Q: The target is a type II toxin-antitoxin system VapC family toxin from Methylococcaceae.

Target sequence: MKFVVVDASVAVKWLLPQQPEEADVDKALQLLQAVSRQDVRLLQPPHFLAELMGVVVRLAPDHAARLFTAVQHLEISVVDSAAVYQTAMRLSRELKHHLFDTLYHAAALETSDVVLITADAAYYRKAVDIGKIVLLQDYLAT

Starting binder sequence: KSKEYEMELLKHFLKIFSSTSSPNFWIALYYIASFFLDSIDEGSPHYKQIKELREELEKKIEKKQ

Co-folded model of the target and the binder:
């Protein structure tokens, strides 16, 4: 059993895949297939649903309730330990980046053998040397 | 929207459907497929296939309840 963390930049591609200007939707759907096979499990900070649904309410308001139900059934494990928050706050200061993004990376950093998969290239460039972070475009489905 | 892109999305949805036996993922896929149906034209060559996928998901969900 393998855990990964995803941020809203990845998960939005699961809920709104028909937006063809979204890059790497095929990679996002390959990851969702791995989740559906239970080869990979989702590990998320507690604000994940709120951030993801904030995007969905803006882009697809008439479908938000149904898409919220879909997300609730993705079998997400939540991590909210003090260590995750402390690491996220340290990363936010060191990288000069807002806390909601660093919480995803901190969840991966505080959990053995877990990486953050992100489509956010700006955060990735700031954080690549810290490790435990992979760009969605570089995700290998096998 | 490109017709080829719709075909690629359909292939991914079919793979995800065939990959899972979890009732929770059937429910998630049911609602995602429902949104996709509402977002594409009924004249699309893939509309019927996605509709049939949703109907199969609905039957699997009902049998588990």
């Amino acid at each position: 059993m393998k855990f990964v963390v995803v941020d809203a930049s990845v998960a939005v591609k699961w809920l709104l895949p028909q937006q063809p200007e979204e890059a790497d939707v095929d990679k996002a759907l390959q990851l969702l297939q791995a989740v559906s096979r239970q080869d990979v499990r989702l590990l998320q900070p507690p604000h994940f649903l709120a951030e993801l649904m904030g995007v969905v309410v803006r882009l697809a308001p008439d479908h938000a309730a149904r898409l919220f139900t879909a997300v609730q059934h993705l079998e997400i494990s939540v991590v909210d330990s003090a260590a995750v928050y402390q690491t996220a706050m340290r990363l936010s200061r060191e990288l000069k980046h807002h806390l909601f993004d660093t919480l995803y990376h901190a969840a991966a950093l505080e959990t053995s053998d877990v990486v953050l998969i992100t489509a956010d290239a700006a955060y990735y460039r700031k954080a690549v040397d810290i490790g435990k972070i992979v760009l969605l475009q570089d995700y290998l489905a096998t | 929207k490109s017709k080829e892109y719709e075909m690629e999305l359909l292939k991914h949805f079919l793979k995800i459907f065939s990959s899972t036996s979890s009732p929770n993922f059937w429910i998630a896929l049911y609602y995602i497929a429902s949104f996709f149906l509402d977002s594409i034209d009924e004249g699309s060559p893939h509309y019927k296939q996605i509709k049939e996928l949703r109907e199969e998901l609905e039957k699997k969900i009902e049998k588990k309840q």

A: All structures here are predicted, and every binding outcome is computed from them rather than measured.

Q: The first round is Y5F/I27T/S34T. Binder Tyr5 hydrogen-bonds to the backbone of target Pro17, binder Ile27 rests against target His73, and binder Ser34 has no steady contact. What happens?

A: Predicted affinity decreases sharply, and no reliable bound arrangement emerges. Losing the tyrosine hydroxyl may contribute, but the three mutations cannot be separated.

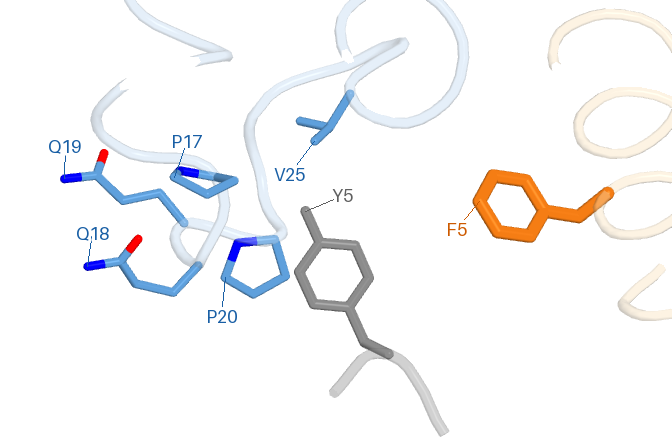
Y5F overlaid on the earlier pose near target Pro17 and Gln18, with the old side chain gray, the new one orange and target residues blue. Throughout, dashed lines are the polar contacts of just the one model drawn; the description keeps to bonds found in a majority of the models.

Q: Back on the starting design, what about L9V/N24E? Binder Leu9 touches target Pro17 and Gln18, while binder Asn24 touches target His73 and hydrogen-bonds to Glu75.

A: The pair is computed to be strongly unfavorable, and the binder's placement becomes uncertain. Valine may be too short, and glutamate may repel target Glu75.

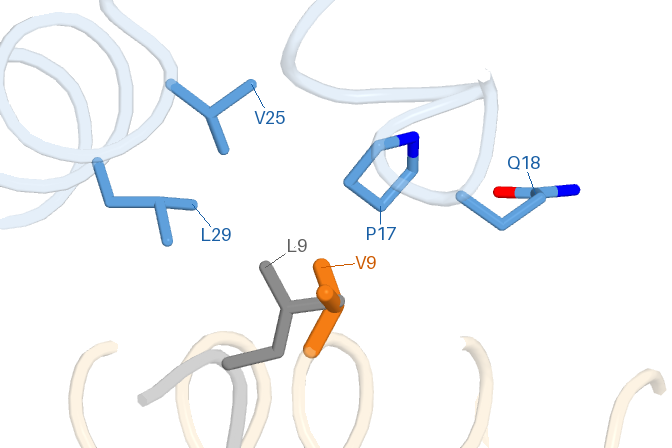
L9V near target Pro17, Gln18, Val25 and Leu29.

Q: And S19G alone? That serine, in the binder's first helix, lies against target Arg37.

A: This variant is predicted to bind much worse. It has no dependable pose, but glycine plausibly removes a contact and loosens the helix.

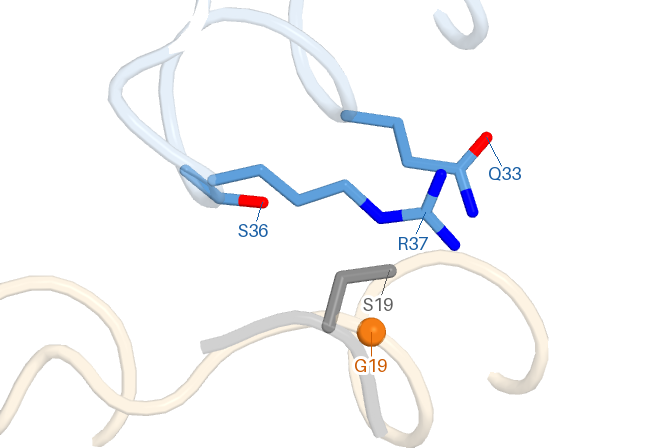
S19G beside target Gln33, Ser36 and Arg37.

Q: Next is K1M/I32M. Binder Lys1 touches target Pro20 and hydrogen-bonds to the Gln18 backbone; binder Ile32, in the second helix, touches target Leu15.

A: Predicted affinity increases greatly, making this the best design so far. Binder Met1 only leans on target Gln18, while binder Met32 reaches target Leu32 and Ala70. Flexible, unbranched methionine may fit that nonpolar patch better, though neither mutation is tested alone.

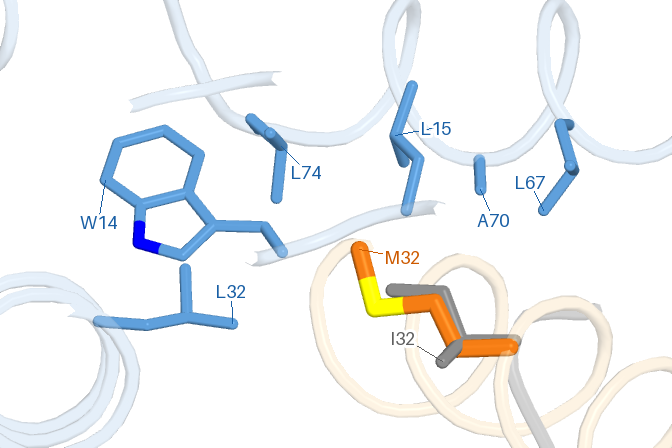
I32M among target Leu15, Leu32, Ala70 and their neighbors.

Q: With both methionines kept, what does Y31E do? Binder Tyr31 lies along target Arg66 and Thr69.

A: It is predicted to be beneficial and carries forward. Glu31 keeps those contacts, adds target Ala70 and forms a salt bridge with Arg66, the likely source of the gain. Binder Ser34 also meets that arginine, while binder Phe35 leaves target Leu15.

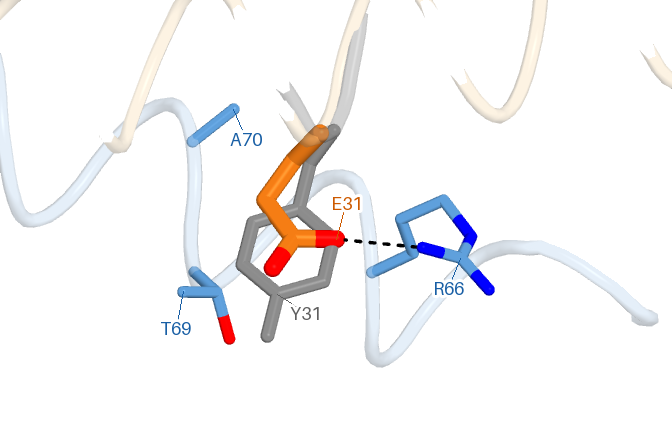
Y31E beside target Arg66, Thr69 and Ala70.

Q: F25R/F35M/F36V replaces three binder phenylalanines. Phe25 sits against target Val35, Ser36, Leu74 and Glu75; Phe35 against target Leu16, Gln18, His63 and Leu67; and Phe36 grazes target Gln18. How does it fare?

A: It is expected to be a far weaker binder and cannot be placed reliably. Putting a charge in a partly nonpolar site while removing so much aromatic surface is probably costly.

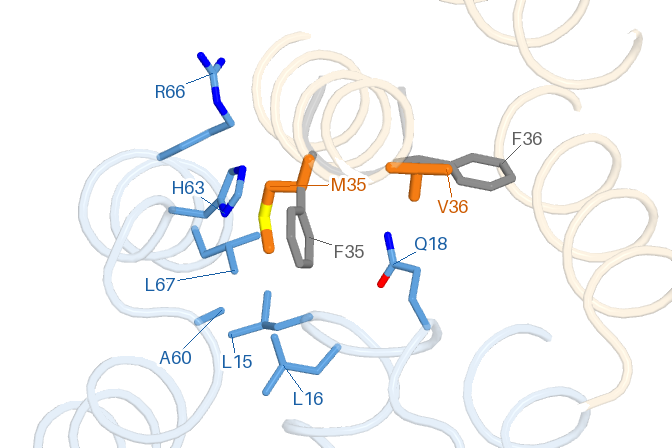
F35M and F36V overlaid on the earlier pose near target Leu16, Gln18, His63 and Leu67.

Q: What about F25M/F35Y, starting from those same Phe25 and Phe35 contacts?

A: Predicted affinity decreases. Binder Tyr35 keeps the phenylalanine's partners, whereas binder Met25 gains target Leu32 but loses Val35 and Glu75. That suggests methionine covers this site less well than a ring.

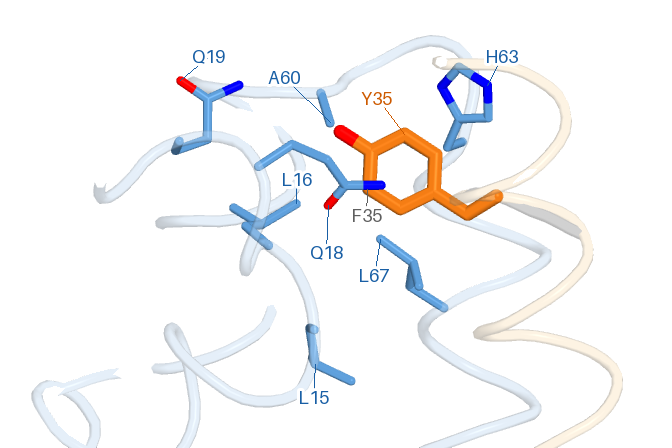
F35Y near target Leu16, Gln18, His63 and Leu67.

Q: E31D changes the binder glutamate that pairs with target Arg66 and touches Thr69 and Ala70. What follows?

A: The mutation is predicted to be strongly deleterious. Asp31 retains the salt bridge and the target Ala70 contact but loses Thr69, so charge alone is insufficient. Aspartate's shorter reach and lower helix propensity may explain a drop larger than the contacts suggest.

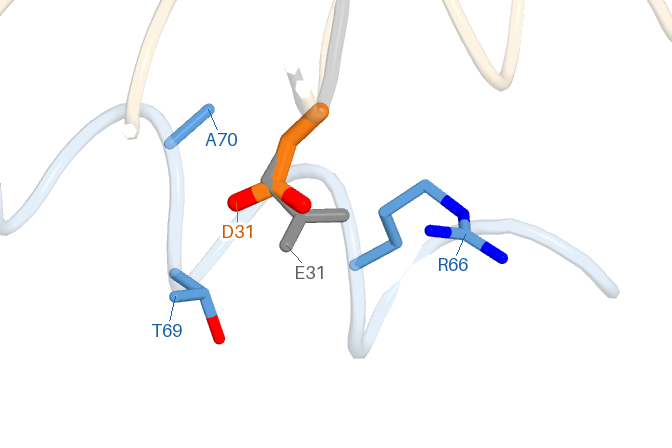
E31D beside target Arg66, Thr69 and Ala70.

Q: S19G comes up again, now on the best design so far, where binder Ser19 still touches target Arg37. What is the result here?

A: Again, predicted affinity decreases steeply. This time there is a pose, with Gly19 only brushing target Ser36 and Arg37, and binder Asp38 picking up target His63. Lost packing and a floppier helix remain plausible causes.

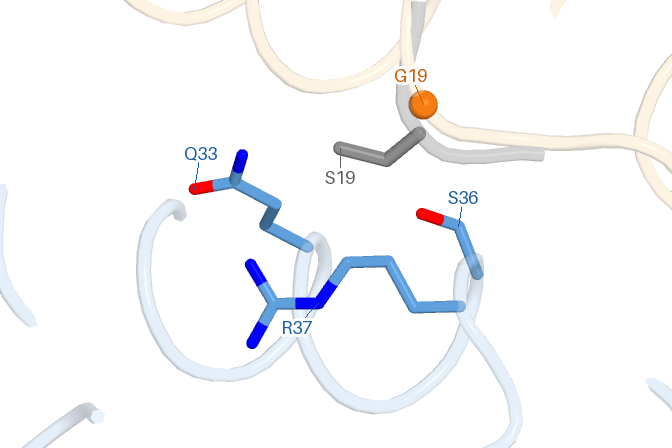
S19G near target Gln33, Ser36 and Arg37.

Q: How about S18E/F25M? Binder Ser18 has no steady partner, and binder Phe25 covers target Val35, Ser36, Leu74 and Glu75.

A: This design is predicted to bind worse. Glu18 finds no lasting contact, and Met25 keeps only target Ser36 and Leu74. The binder's first helix gains contacts with target Pro17 and Leu29, while its second loses some with Leu16, Gln18 and Arg66. The missing ring is again a suspect.

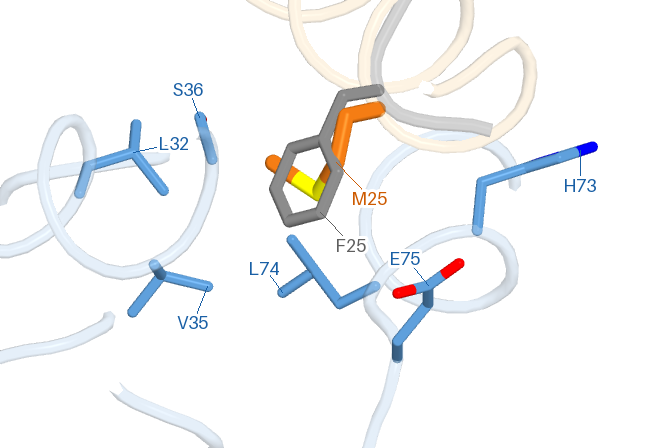
F25M near target Val35, Ser36, Leu74 and Glu75.

Q: N24Q lengthens the binder asparagine that touches target His73 and hydrogen-bonds to Glu75. What does that do?

A: It is computed to be unfavorable. Gln24 touches both residues, but its hydrogen bond moves to target His73. Binder Phe25 loses target Val35, although binder Ser19 and Ser21 gain hydrogen bonds to target Ser36. The extra length probably shifts the local fit.

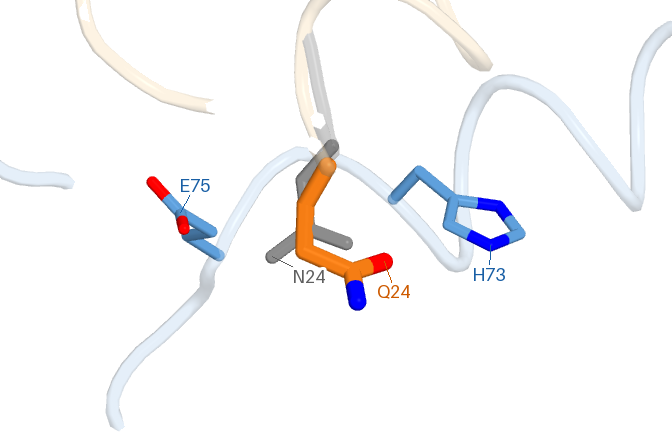
N24Q beside target His73 and Glu75.

Q: Now E8R/F17A/F35Y. Binder Glu8 and Phe17 have no steady target contact, and binder Phe35 meets target Leu16, Gln18, His63 and Leu67.

A: The result is expected to be a stronger binder and becomes the best design so far. Arg8 forms a salt bridge with target Asp26, Ala17 stays clear, and Tyr35 keeps the same partners. The new charge pair is the likeliest explanation, though no variant isolates it.

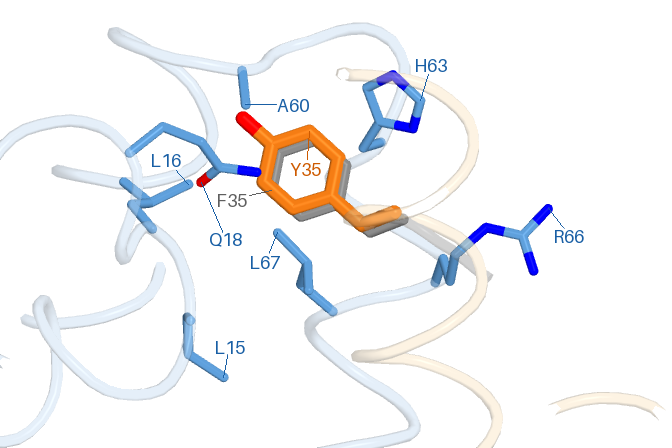
F35Y among target Leu16, Gln18, His63 and Leu67.

Q: From there, what about I16K/A28T? Binder Ile16 touches target Leu32 and Gln33; binder Ala28 touches target Ala70 and His73.

A: Together they are computed to be highly unfavorable, leaving no trustworthy pose. Lysine may bring charge into nonpolar packing, and threonine may crowd a spot suited to alanine.

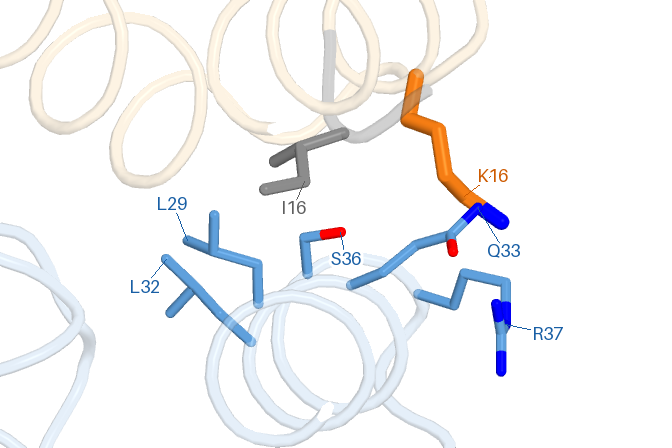
I16K overlaid on the earlier pose near target Leu29, Leu32 and Gln33.

Q: And R8Q/F25L/D38E? Binder Arg8 pairs with target Asp26, binder Phe25 covers the site around target Val35 and Leu74, and binder Asp38 touches target His63.

A: Predicted affinity decreases. Gln8 loses the salt bridge, Leu25 loses target Val35 and Glu75, and binder Ser19 and Thr20 lose hydrogen bonds. Glu38 gains a hydrogen bond to target His63 and a salt bridge with Arg66, apparently too little to compensate.

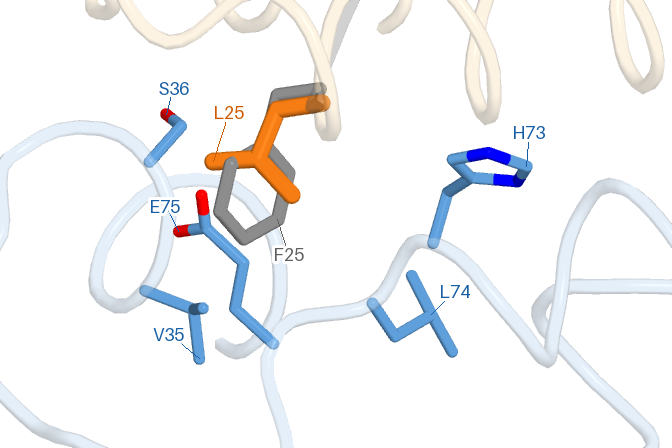
F25L near target Val35, Ser36, Leu74 and Glu75.

Q: What does S34A do, where the binder serine rests against target Arg66?

A: It is predicted to be neutral, so serine stays. Ala34 touches the same arginine, suggesting the hydroxyl matters little. Elsewhere, binder Met32 gains target Leu15, binder Ala28 loses target His73, and binder Arg54 approaches the like-charged target Arg66.

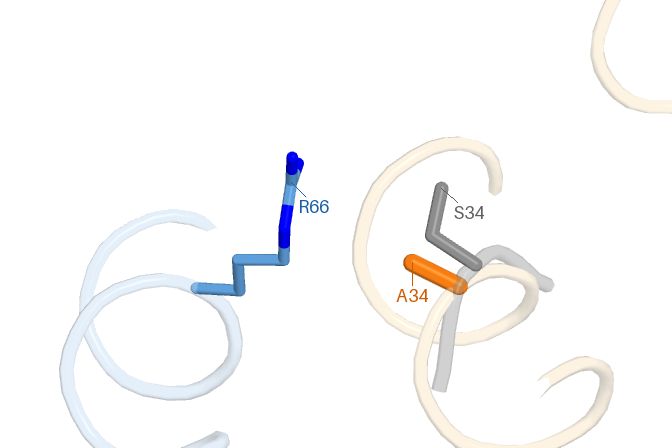
S34A beside target Arg66.

Q: How does N24K/E31V/F36I fare? Binder Asn24 hydrogen-bonds to target Glu75, binder Glu31 pairs with target Arg66, and binder Phe36 skims target Gln18.

A: The combination is predicted to be deleterious. Lys24 touches only target His73, Val31 meets target Arg66, Leu67 and Ala70 without a salt bridge, and Ile36 reaches target Pro17. Binder Ser22 also loses its hydrogen bond to target Glu75, while binder Asp38 gains one to target His63. The polar losses probably outweigh the gains.

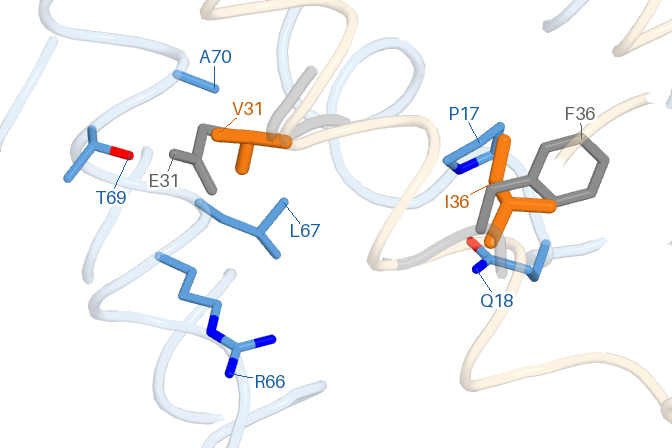
E31V and F36I near target Pro17, Gln18, Arg66, Leu67 and Ala70.

Q: Which design is best overall?

A: The one carrying K1M/E8R/F17A/Y31E/I32M/F35Y. It is predicted to bind far better than the start, with a confidently modelled interface.

Final binder sequence: MSKEYEMRLLKHFLKIASSTSSPNFWIALYEMASYFLDSIDEGSPHYKQIKELREELEKKIEKKQ

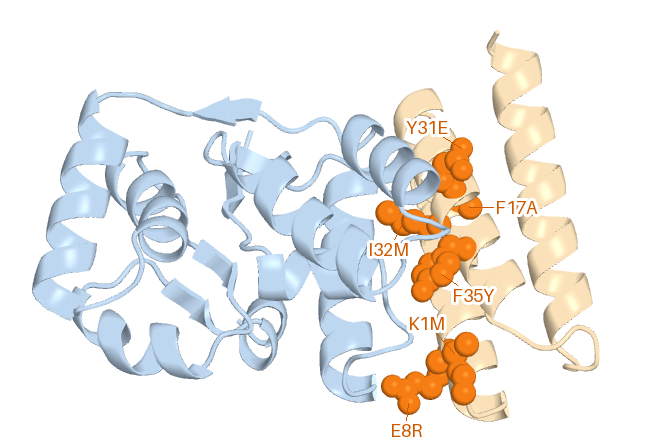
The whole final complex, with the target pale blue, the binder pale orange and side chains that differ from the start as orange spheres.

Q: So what does this target want from a binder?

A: The predictions favor nonpolar packing flanked by complementary charges. On the binder's second helix, that means phenylalanine at 25 against target Val35 and Leu74, methionine at 32 against target Leu32 and Ala70, and an aromatic ring at 35 against target Leu16 and Leu67. Binder Glu31 pairs with target Arg66, and binder Arg8 with target Asp26. Binder Ser19 suits the spot by target Arg37, and binder Asn24 has the reach to hydrogen-bond with target Glu75. Binder position 34 accepts serine or alanine.

Single mutations argue against glycine at binder position 19, glutamine at 24 and aspartate at 31. Evidence for the other positions comes from combined mutations and is less certain, but it favors keeping binder Tyr5, Leu9, Ile16 and a small Ala28, retaining the ring at 25, and avoiding charged residues at 16, 24 and 25.